# Designing a minibinder against an extensin-like protein

The target is an extensin-like protein from Phyllobacteriaceae, or possibly one domain of it: MPAEESACRARLKVLGAEFEEVAPQRDAEGCALPFPLKLKRLTRSIDIEPDAVINCAAAEASARFAADVISSTAKAMFDEDLAAISQASAYVCRPRNGTRKLSEHAFGNALDIARFTLAKGTTIDVEPAPPEKNEKFLSSIRKAACGPFKTVLGPGSDADHALHFHLDLAPRRNGGTFCQ

The starting design is a 94-residue minibinder: GVDYLEKLLKAKTPEELAKLIKEIAKTKDPEKEIEKILKEGDKEELKEAFYRIMANSGDFYDDMFKALFPDGKFTPERLAEFRLFVKLYFDAMK

Predicted structure:
């Protein structure tokens, strides 16, 4: 195991993440995830449901973003900490719609989020026309995701992202971002 | 009456699940029917049912999205169907 992979896993444990190591993924279609994690919990207090198969870098970015930004925003707006995110997709070995190009999901480098669950039971779904308070929360999270993640898509980006956020760590020219 | 829990436990594909969701959406109180499935269903059995459906899917959430929005239009009726699916799936998988 590369030293950087071991260091990332150590940082995840410090964050209180819970994960299992699972078999490497390689596919004739070009999908690759050599050091996959089955992520069960982002931090000690924040769950990910269902469990997500993902690379360590995306797991760490997700755990930090959930704790540092999502939970803080939820506390400020709803007086509730974040309890869980509901993931729509993580590792998937499938070409992008309408292209032969693999998405970052094919490398375990992306996470799609469909729902946020807060500590007192409030749920906030990603959708095209959410209630006003939810819309403000979702807008704030989406804007803040740009930088920590290199690609941020959601409602209004295209029809395929109307009902979830897509967050990935794709390397981009000059360290830039693509956020819509 | 119709046993929606039994139908859920027998569903094998996103298309069969979408058909079930559409049936529930036509009832008098669709949200109450979803809550009944979640209350009466054994939690581990519900999770296993979803994992079986997911095993017959390449990208489960995307396949459910395509099944519930086959024309890509976000009508109030299709959004209500999708909300029923979202509640059932994520509450069962907690």
């Amino acid at each position: 195991m590369p030293a950087e992979e071991s260091a990332c896993r150590a940082r995840l444990k410090v964050l209180g993440a819970e994960f299992e190591e699972v078999a490497p993924q390689r596919d004739a279609e070009g999908c690759a995830l050599p050091f996959p994690l089955k992520l069960k919990r982002l931090t000690r207090s924040i769950d990910i449901e269902p469990d997500a198969v993902i690379n360590c870098a995306a797991a760490e970015a997700s755990a930090r973003f959930a704790a540092d930004v999502i939970s803080s925003t939820a506390k400020a707006m709803f007086d509730e900490d974040l309890a869980a995110i509901s993931q729509a997709s993580a590792y998937v070995c499938r070409p992008r719609n309408g292209t032969r190009k693999l998405s970052e999901h094919a490398f375990g480098n992306a996470l799609d989020i469909a729902r946020f669950t807060l500590a007192k039971g409030t749920t906030i779904d990603v959708e095209p026309a959410p209630p006003e308070k939810n819309e403000k929360f979702l807008s704030s999270i989406r804007k803040a995701a740009c930088g920590p993640f290199k690609t941020v898509l959601g409602p209004g980006s295209d029809a395929d992202h109307a009902l979830h956020f897509h967050l990935d760590l794709a390397p981009r020219r000059n360290g830039g971002t693509f956020c819509q | 009456g119709v046993d929606y829990l039994e139908k859920l436990l027998k569903a094998k594909t996103p298309e069969e699940l979408a058909k079930l969701i559409k049936e529930i959406a036509k009832t008098k109180d669709p949200e109450k029917e979803i809550e009944k499935i979640l209350k009466e269903g054994d939690k581990e059995e519900l999770k296993e049912a979803f994992y079986r459906i997911m095993a017959n899917s390449g990208d489960f959430y995307d396949d459910m999205f395509k099944a519930l929005f086959p024309d890509g239009k976000f009508t109030p009726e299709r959004l209500a169907e999708f909300r029923l699916f979202v509640k059932l799936y994520f509450d069962a998988m907690k």

The site spans target strands and loops. The binder's helix 5 and neighbouring loops meet target Ala88, Arg94 and Leu163, while helix 6 runs from target Leu163 and Glu127 past Ala114 and Arg115 to Pro50. Every verdict on binding comes from a computed assessment of a predicted structure, not from measurement.

All mutations are in the binder, and each variant is made from, and compared with, the best design so far.

## Helix 6 and the target's strands

Q: What do Phe90Arg and Asp91Glu do?

A: They are expected to reduce affinity greatly. Originally, Phe90 rests against target Pro50, Ser86, Gln87 and Ala114, and Asp91 forms a salt bridge with target Arg115. The variant has no reliable pose, but a charged arginine plausibly suits this largely uncharged patch poorly.

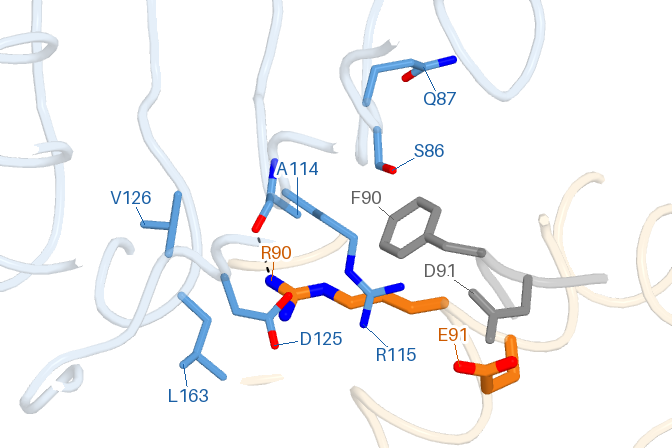
Phe90Arg and Asp91Glu near target Ser86, Ala114 and Arg115, with old side chains gray, new ones orange and target residues blue. In every panel, a dashed line is a polar contact in that particular model; the discussion ignores those that don't recur across predictions.

Q: How do Leu79Lys and Phe90Trp fare?

A: This pair is expected to reduce affinity sharply. Leu79 originally grazes target Leu163, and the new contacts are uncertain. Either a charge beside that leucine or extra bulk at binder position 90 could be responsible.

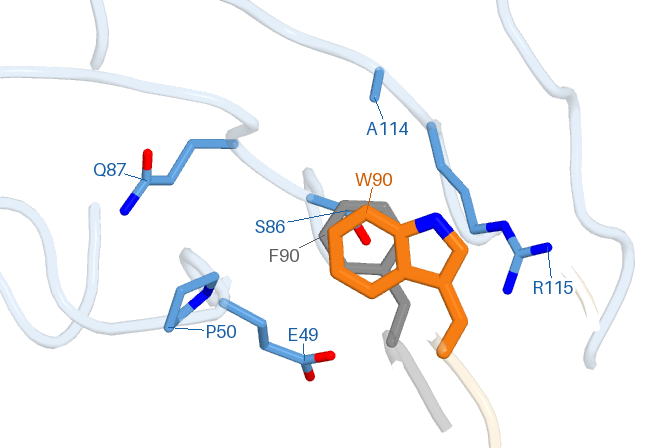
Phe90Trp near target Pro50, Ser86 and Ala114.

Q: What about Phe65Trp with Phe90Leu?

A: A large reduction in affinity is expected. Phe65, in helix 5, originally lies against target Leu163. One ring grows and another disappears, but without a dependable pose their effects remain unclear.

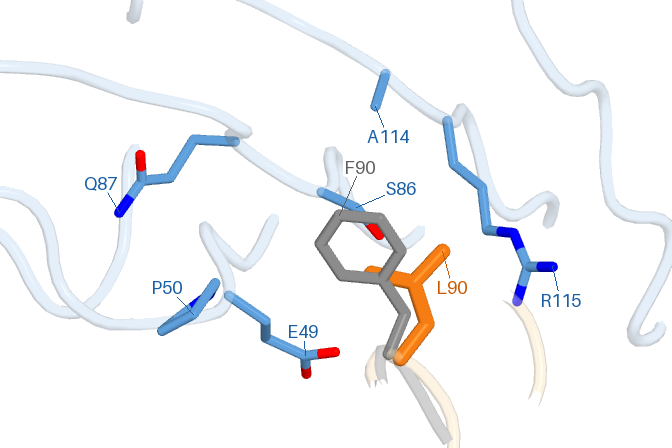
Phe90Leu, overlaid on the earlier design's pose, near target Pro50 and Ala114.

Q: And Phe74Tyr with Phe90Ile?

A: These are expected to reduce affinity substantially. Loop residue Phe74, which touches target Ala162, gains a hydroxyl, while a branched side chain replaces the flat Phe90. Either might spoil the fit, though the variant cannot be placed with confidence.

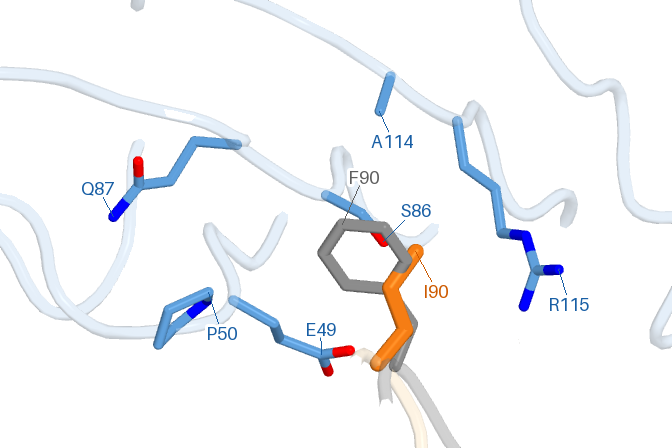
Phe90Ile near target Pro50, Gln87 and Ala114.

## Helix 6 and the loops on either side

Q: What follows from Phe69Gln and Lys87Glu?

A: Affinity is expected to fall steeply. Phe69 leans on target Leu163, whereas glutamine finds no lasting partner. Binder position 87 only brushes target Arg115 with either charge. Elsewhere, binder Asp59 gains a hydrogen bond to target Ser89, and binder Lys94 leaves target Glu49. Lost hydrophobic packing is a likely cause.

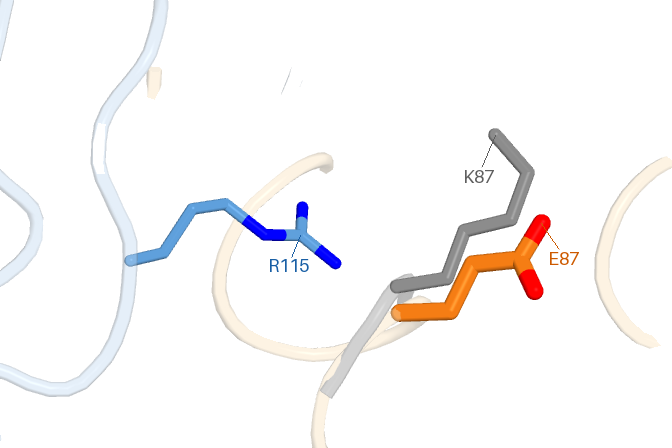
Lys87Glu beside target Arg115.

Q: What happens with Phe74Trp and Lys94His?

A: They are expected to reduce affinity markedly. The original residues touch target Ala162 and Glu49, respectively. No trustworthy pose emerges, but tryptophan may crowd the loop, and histidine gives up most of the positive charge beside an acidic residue.

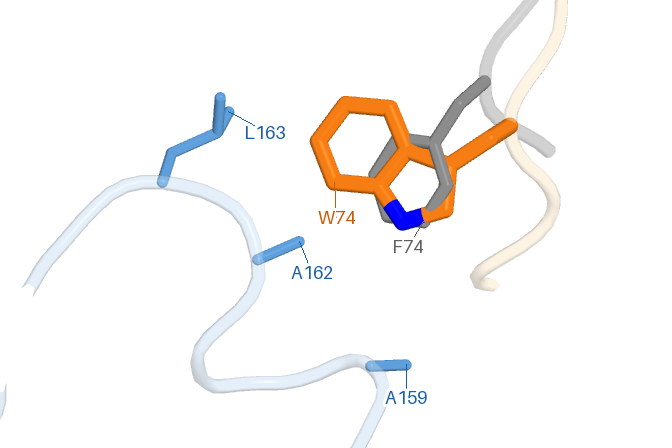
Phe74Trp near target Ala159, Ala162 and Leu163.

Q: How do Lys87Arg and Phe90Tyr compare?

A: They are expected to reduce affinity. Tyr90 keeps the phenylalanine's contacts and adds a hydrogen bond to the backbone of target Gln87, while Arg87, like the lysine, only skims target Arg115. The contacts do not explain the decline.

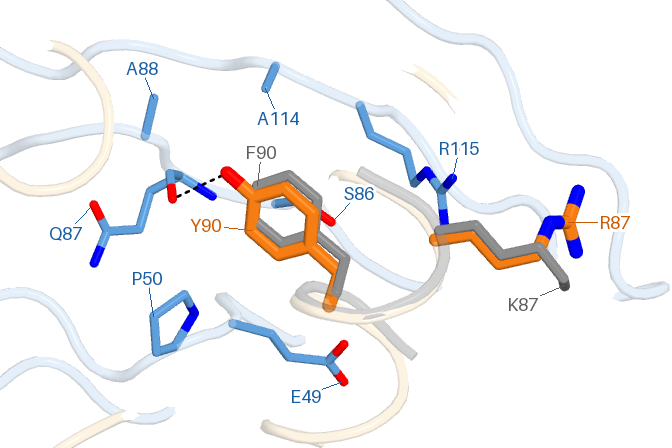
Phe90Tyr and Lys87Arg near target Pro50, Gln87 and Arg115.

Q: What comes of Phe74Trp with Val86Asp?

A: The combination is expected to reduce affinity severely. Val86, in helix 6, sits just within reach of target Arg115 and Asp125. The new pose is uncertain, so repulsion from target Asp125 is only one possibility, and the bulky tryptophan is another.

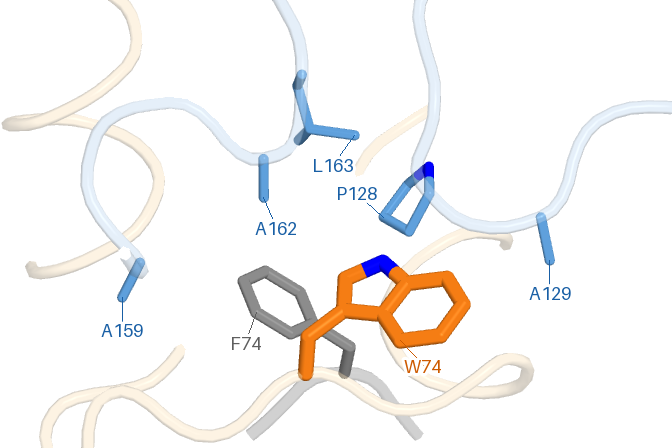
Phe74Trp near target Pro128, Ala162 and Leu163.

Q: What do Tyr51Ala and Lys94Glu bring?

A: Much lower affinity is expected. Tyr51, in helix 4, has no stable target contact, so it may matter to the binder's fold instead. Glu94 could repel target Glu49, which the lysine touches, although there is no reliable pose to confirm this.

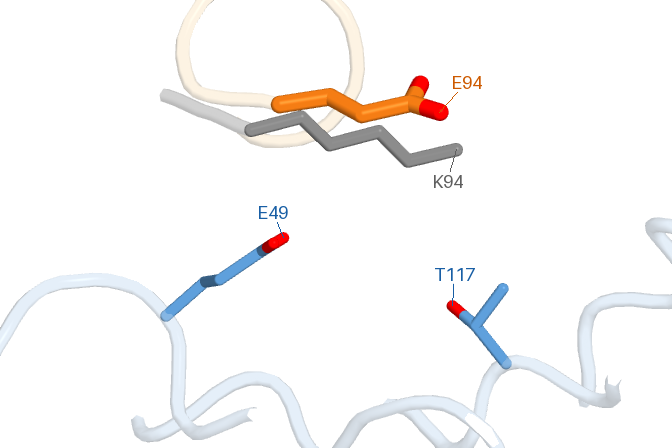
Lys94Glu near target Glu49 and Thr117.

## The aromatic faces of helices 5 and 6

Q: What is the effect of Tyr61Phe and Phe90Met?

A: Together they are expected to reduce affinity greatly. Tyr61 originally sits against target Ala88 and Ala114. Losing its hydroxyl might matter, as might trading the rigid Phe90 ring for a flexible chain, but the new contacts are unresolved.

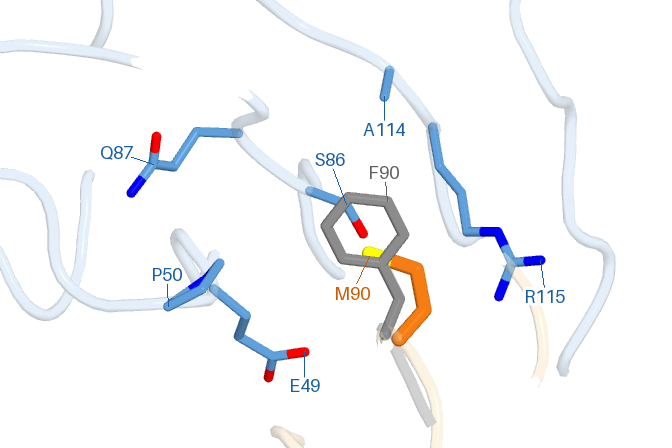
Phe90Met, overlaid on the earlier design's pose, near target Pro50 and Ala114.

Q: How about Phe65Tyr and Leu79Ile?

A: This variant is expected to reduce affinity. Tyr65 still touches target Leu163 and adds packing and a backbone hydrogen bond with target Ala159. The faint contact at binder position 79 shifts from target Leu163 to Glu127, and binder Lys66 no longer sits near the like-charged target Arg94. These changes look harmless or helpful, leaving the result unexplained.

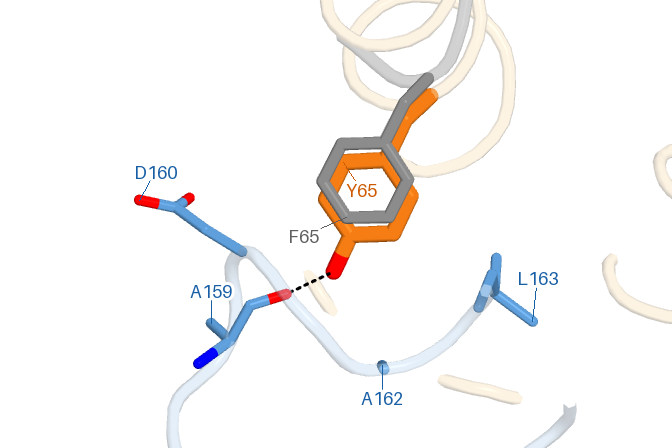
Phe65Tyr near target Ala159 and Leu163.

Q: Where do Phe82Leu and Tyr89Leu lead?

A: They are expected to reduce affinity sharply. Phe82 presses against target Leu163, and Tyr89 grazes target Pro50. The smaller leucines may leave gaps, though their placement is uncertain. The starting design remains the best design so far.

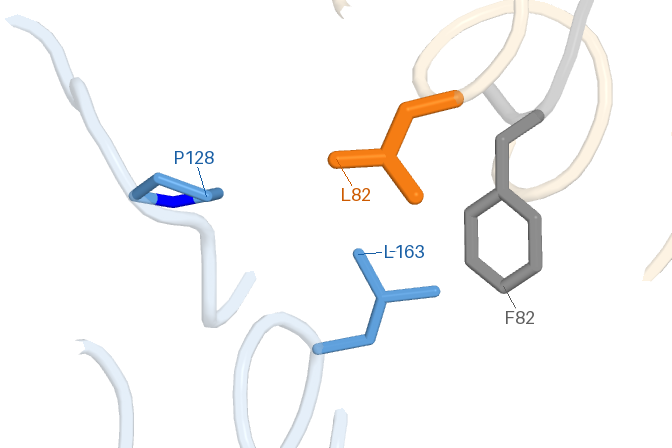
Phe82Leu near target Pro128 and Leu163.

## Helix 6 and the target surface from Ala114 to Pro128

Q: What do Asp62Asn and Val86Arg do?

A: They are expected to enhance affinity greatly, and both carry forward in the new best design so far. Where valine scarcely reaches the target, Arg86 lies along target Asp125 and Glu127, forms a salt bridge with the latter, and hydrogen-bonds to the backbone of target Val126. Binder position 62 exchanges a faint contact with target Arg94 for faint ones with target Ser89, Asp112 and His164.

Elsewhere, binder Asp59 gains a hydrogen bond to target Ser89, and binder Tyr61 gains one to the backbone of target Leu163. Binder Phe74 also reaches that leucine, while Phe90 loses target Gln87. A long, positive side chain meeting an acidic patch is a plausible explanation, but neither mutation is tested alone.

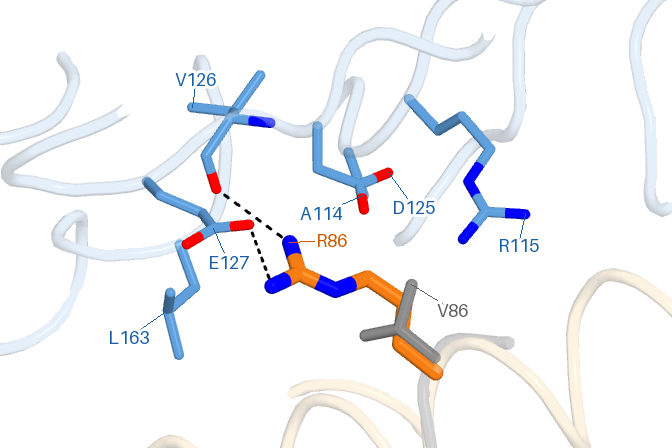
Val86Arg near target Asp125, Val126 and Glu127.

Q: On this background, how do Arg83Asn and Phe90Gln fare?

A: A large reduction in affinity is expected. Before the change, Arg83 pairs with target Glu127, and Phe90 contacts target Ser86, Ala114 and Arg115. No dependable pose results, and neutral amides probably replace neither the charge nor the hydrophobic ring.

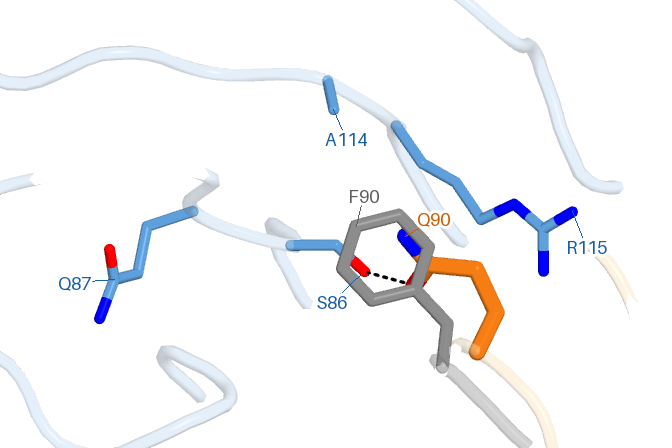
Phe90Gln near target Ser86, Ala114 and Arg115.

Q: What about Phe74Tyr with Leu79Tyr?

A: They are expected to reduce affinity substantially. Tyr79 turns light contacts with target Glu127 and Leu163 into packing and hydrogen-bonds to the glutamate. However, Phe74 touches target Pro128, Ala162 and Leu163, whereas Tyr74 keeps only the alanine. Binder Phe69 also loses target Leu163, so the loop's lost packing may outweigh the new bond.

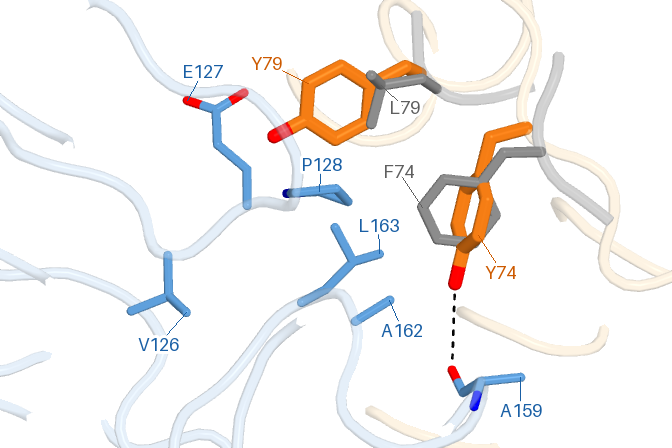
Phe74Tyr and Leu79Tyr near target Glu127, Ala162 and Leu163.

Q: What happens with Phe74Ile and Arg86Lys?

A: This pair is expected to enhance affinity, and both mutations join the best design so far. Ile74 gives up target Pro128 and Ala162 but holds Leu163. Lys86 loses the arginine's backbone hydrogen bond yet forms salt bridges with both target Asp125 and Glu127. Meanwhile, target Arg115 loses its packing with binder Phe90 and its salt bridge with binder Asp91. Pairing with both acids may compensate, although the isoleucine could also contribute.

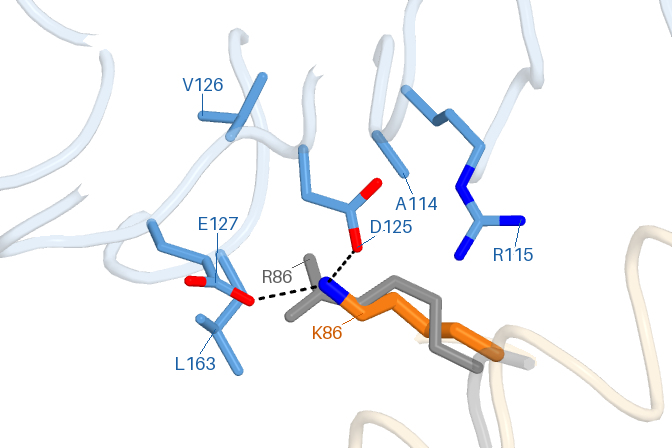
Arg86Lys near target Asp125, Val126 and Glu127.

Q: And Lys86Glu with Phe90Leu?

A: These are expected to reduce affinity severely. Glu86 replaces the lysine's salt bridges with a like charge near target Asp125. Of the ring's contacts with target Pro50, Ser86 and Ala114, Leu90 keeps only the serine. Binder Arg83 gains contact with target Asp125, but binder Asp59 loses target Ser89 and Val92, and binder Tyr61 loses its backbone hydrogen bond. Repulsion and poorer packing probably both contribute.

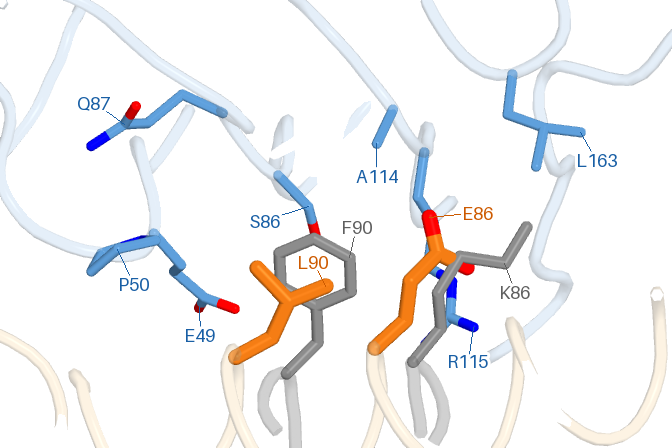
Phe90Leu and Lys86Glu with target Pro50, Ser86, Ala114 and Arg115.

## The whole interface

The best design overall carries Asp62Asn, Phe74Ile and Val86Lys, and its predicted affinity is much higher than at the start: GVDYLEKLLKAKTPEELAKLIKEIAKTKDPEKEIEKILKEGDKEELKEAFYRIMANSGDFYNDMFKALFPDGKITPERLAEFRLFKKLYFDAMK

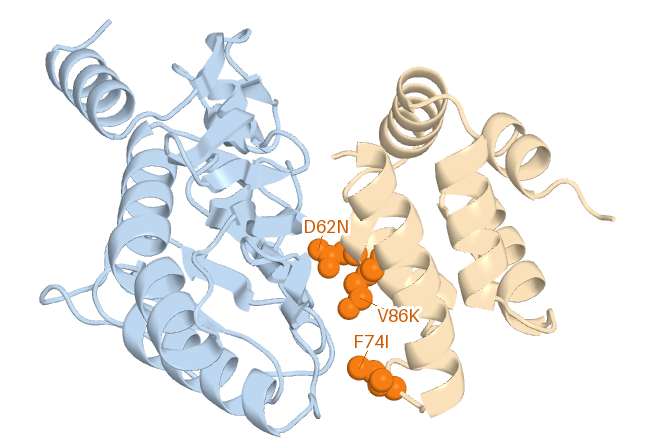
The final complex, with the target pale blue, the binder pale orange and side chains that differ from the start as orange spheres.

In this confidently modelled interface, the predictions favor hydrophobic side chains around target Leu163, supplied by binder Phe65, Phe69, Ile74 and Phe82. They also favor long, positive side chains at the acidic patch, where binder Lys86 pairs with target Asp125 and Glu127, and binder Arg83 shares the glutamate.

Along the strands, they favor phenylalanine at binder position 90, with binder Tyr89 and Met93 joining it around target Pro50. Every replacement for Phe90 fares worse, though always alongside another mutation. Binder Asp59 and Tyr61 supply hydrogen bonds, and binder Lys94 rests against target Glu49.

The predictions argue against acidic residues at binder positions 86 and 94, tyrosine or tryptophan at 74, and giving up hydrophobic packing for an extra hydrogen bond. Because the mutations come in pairs, each of these preferences remains an inference.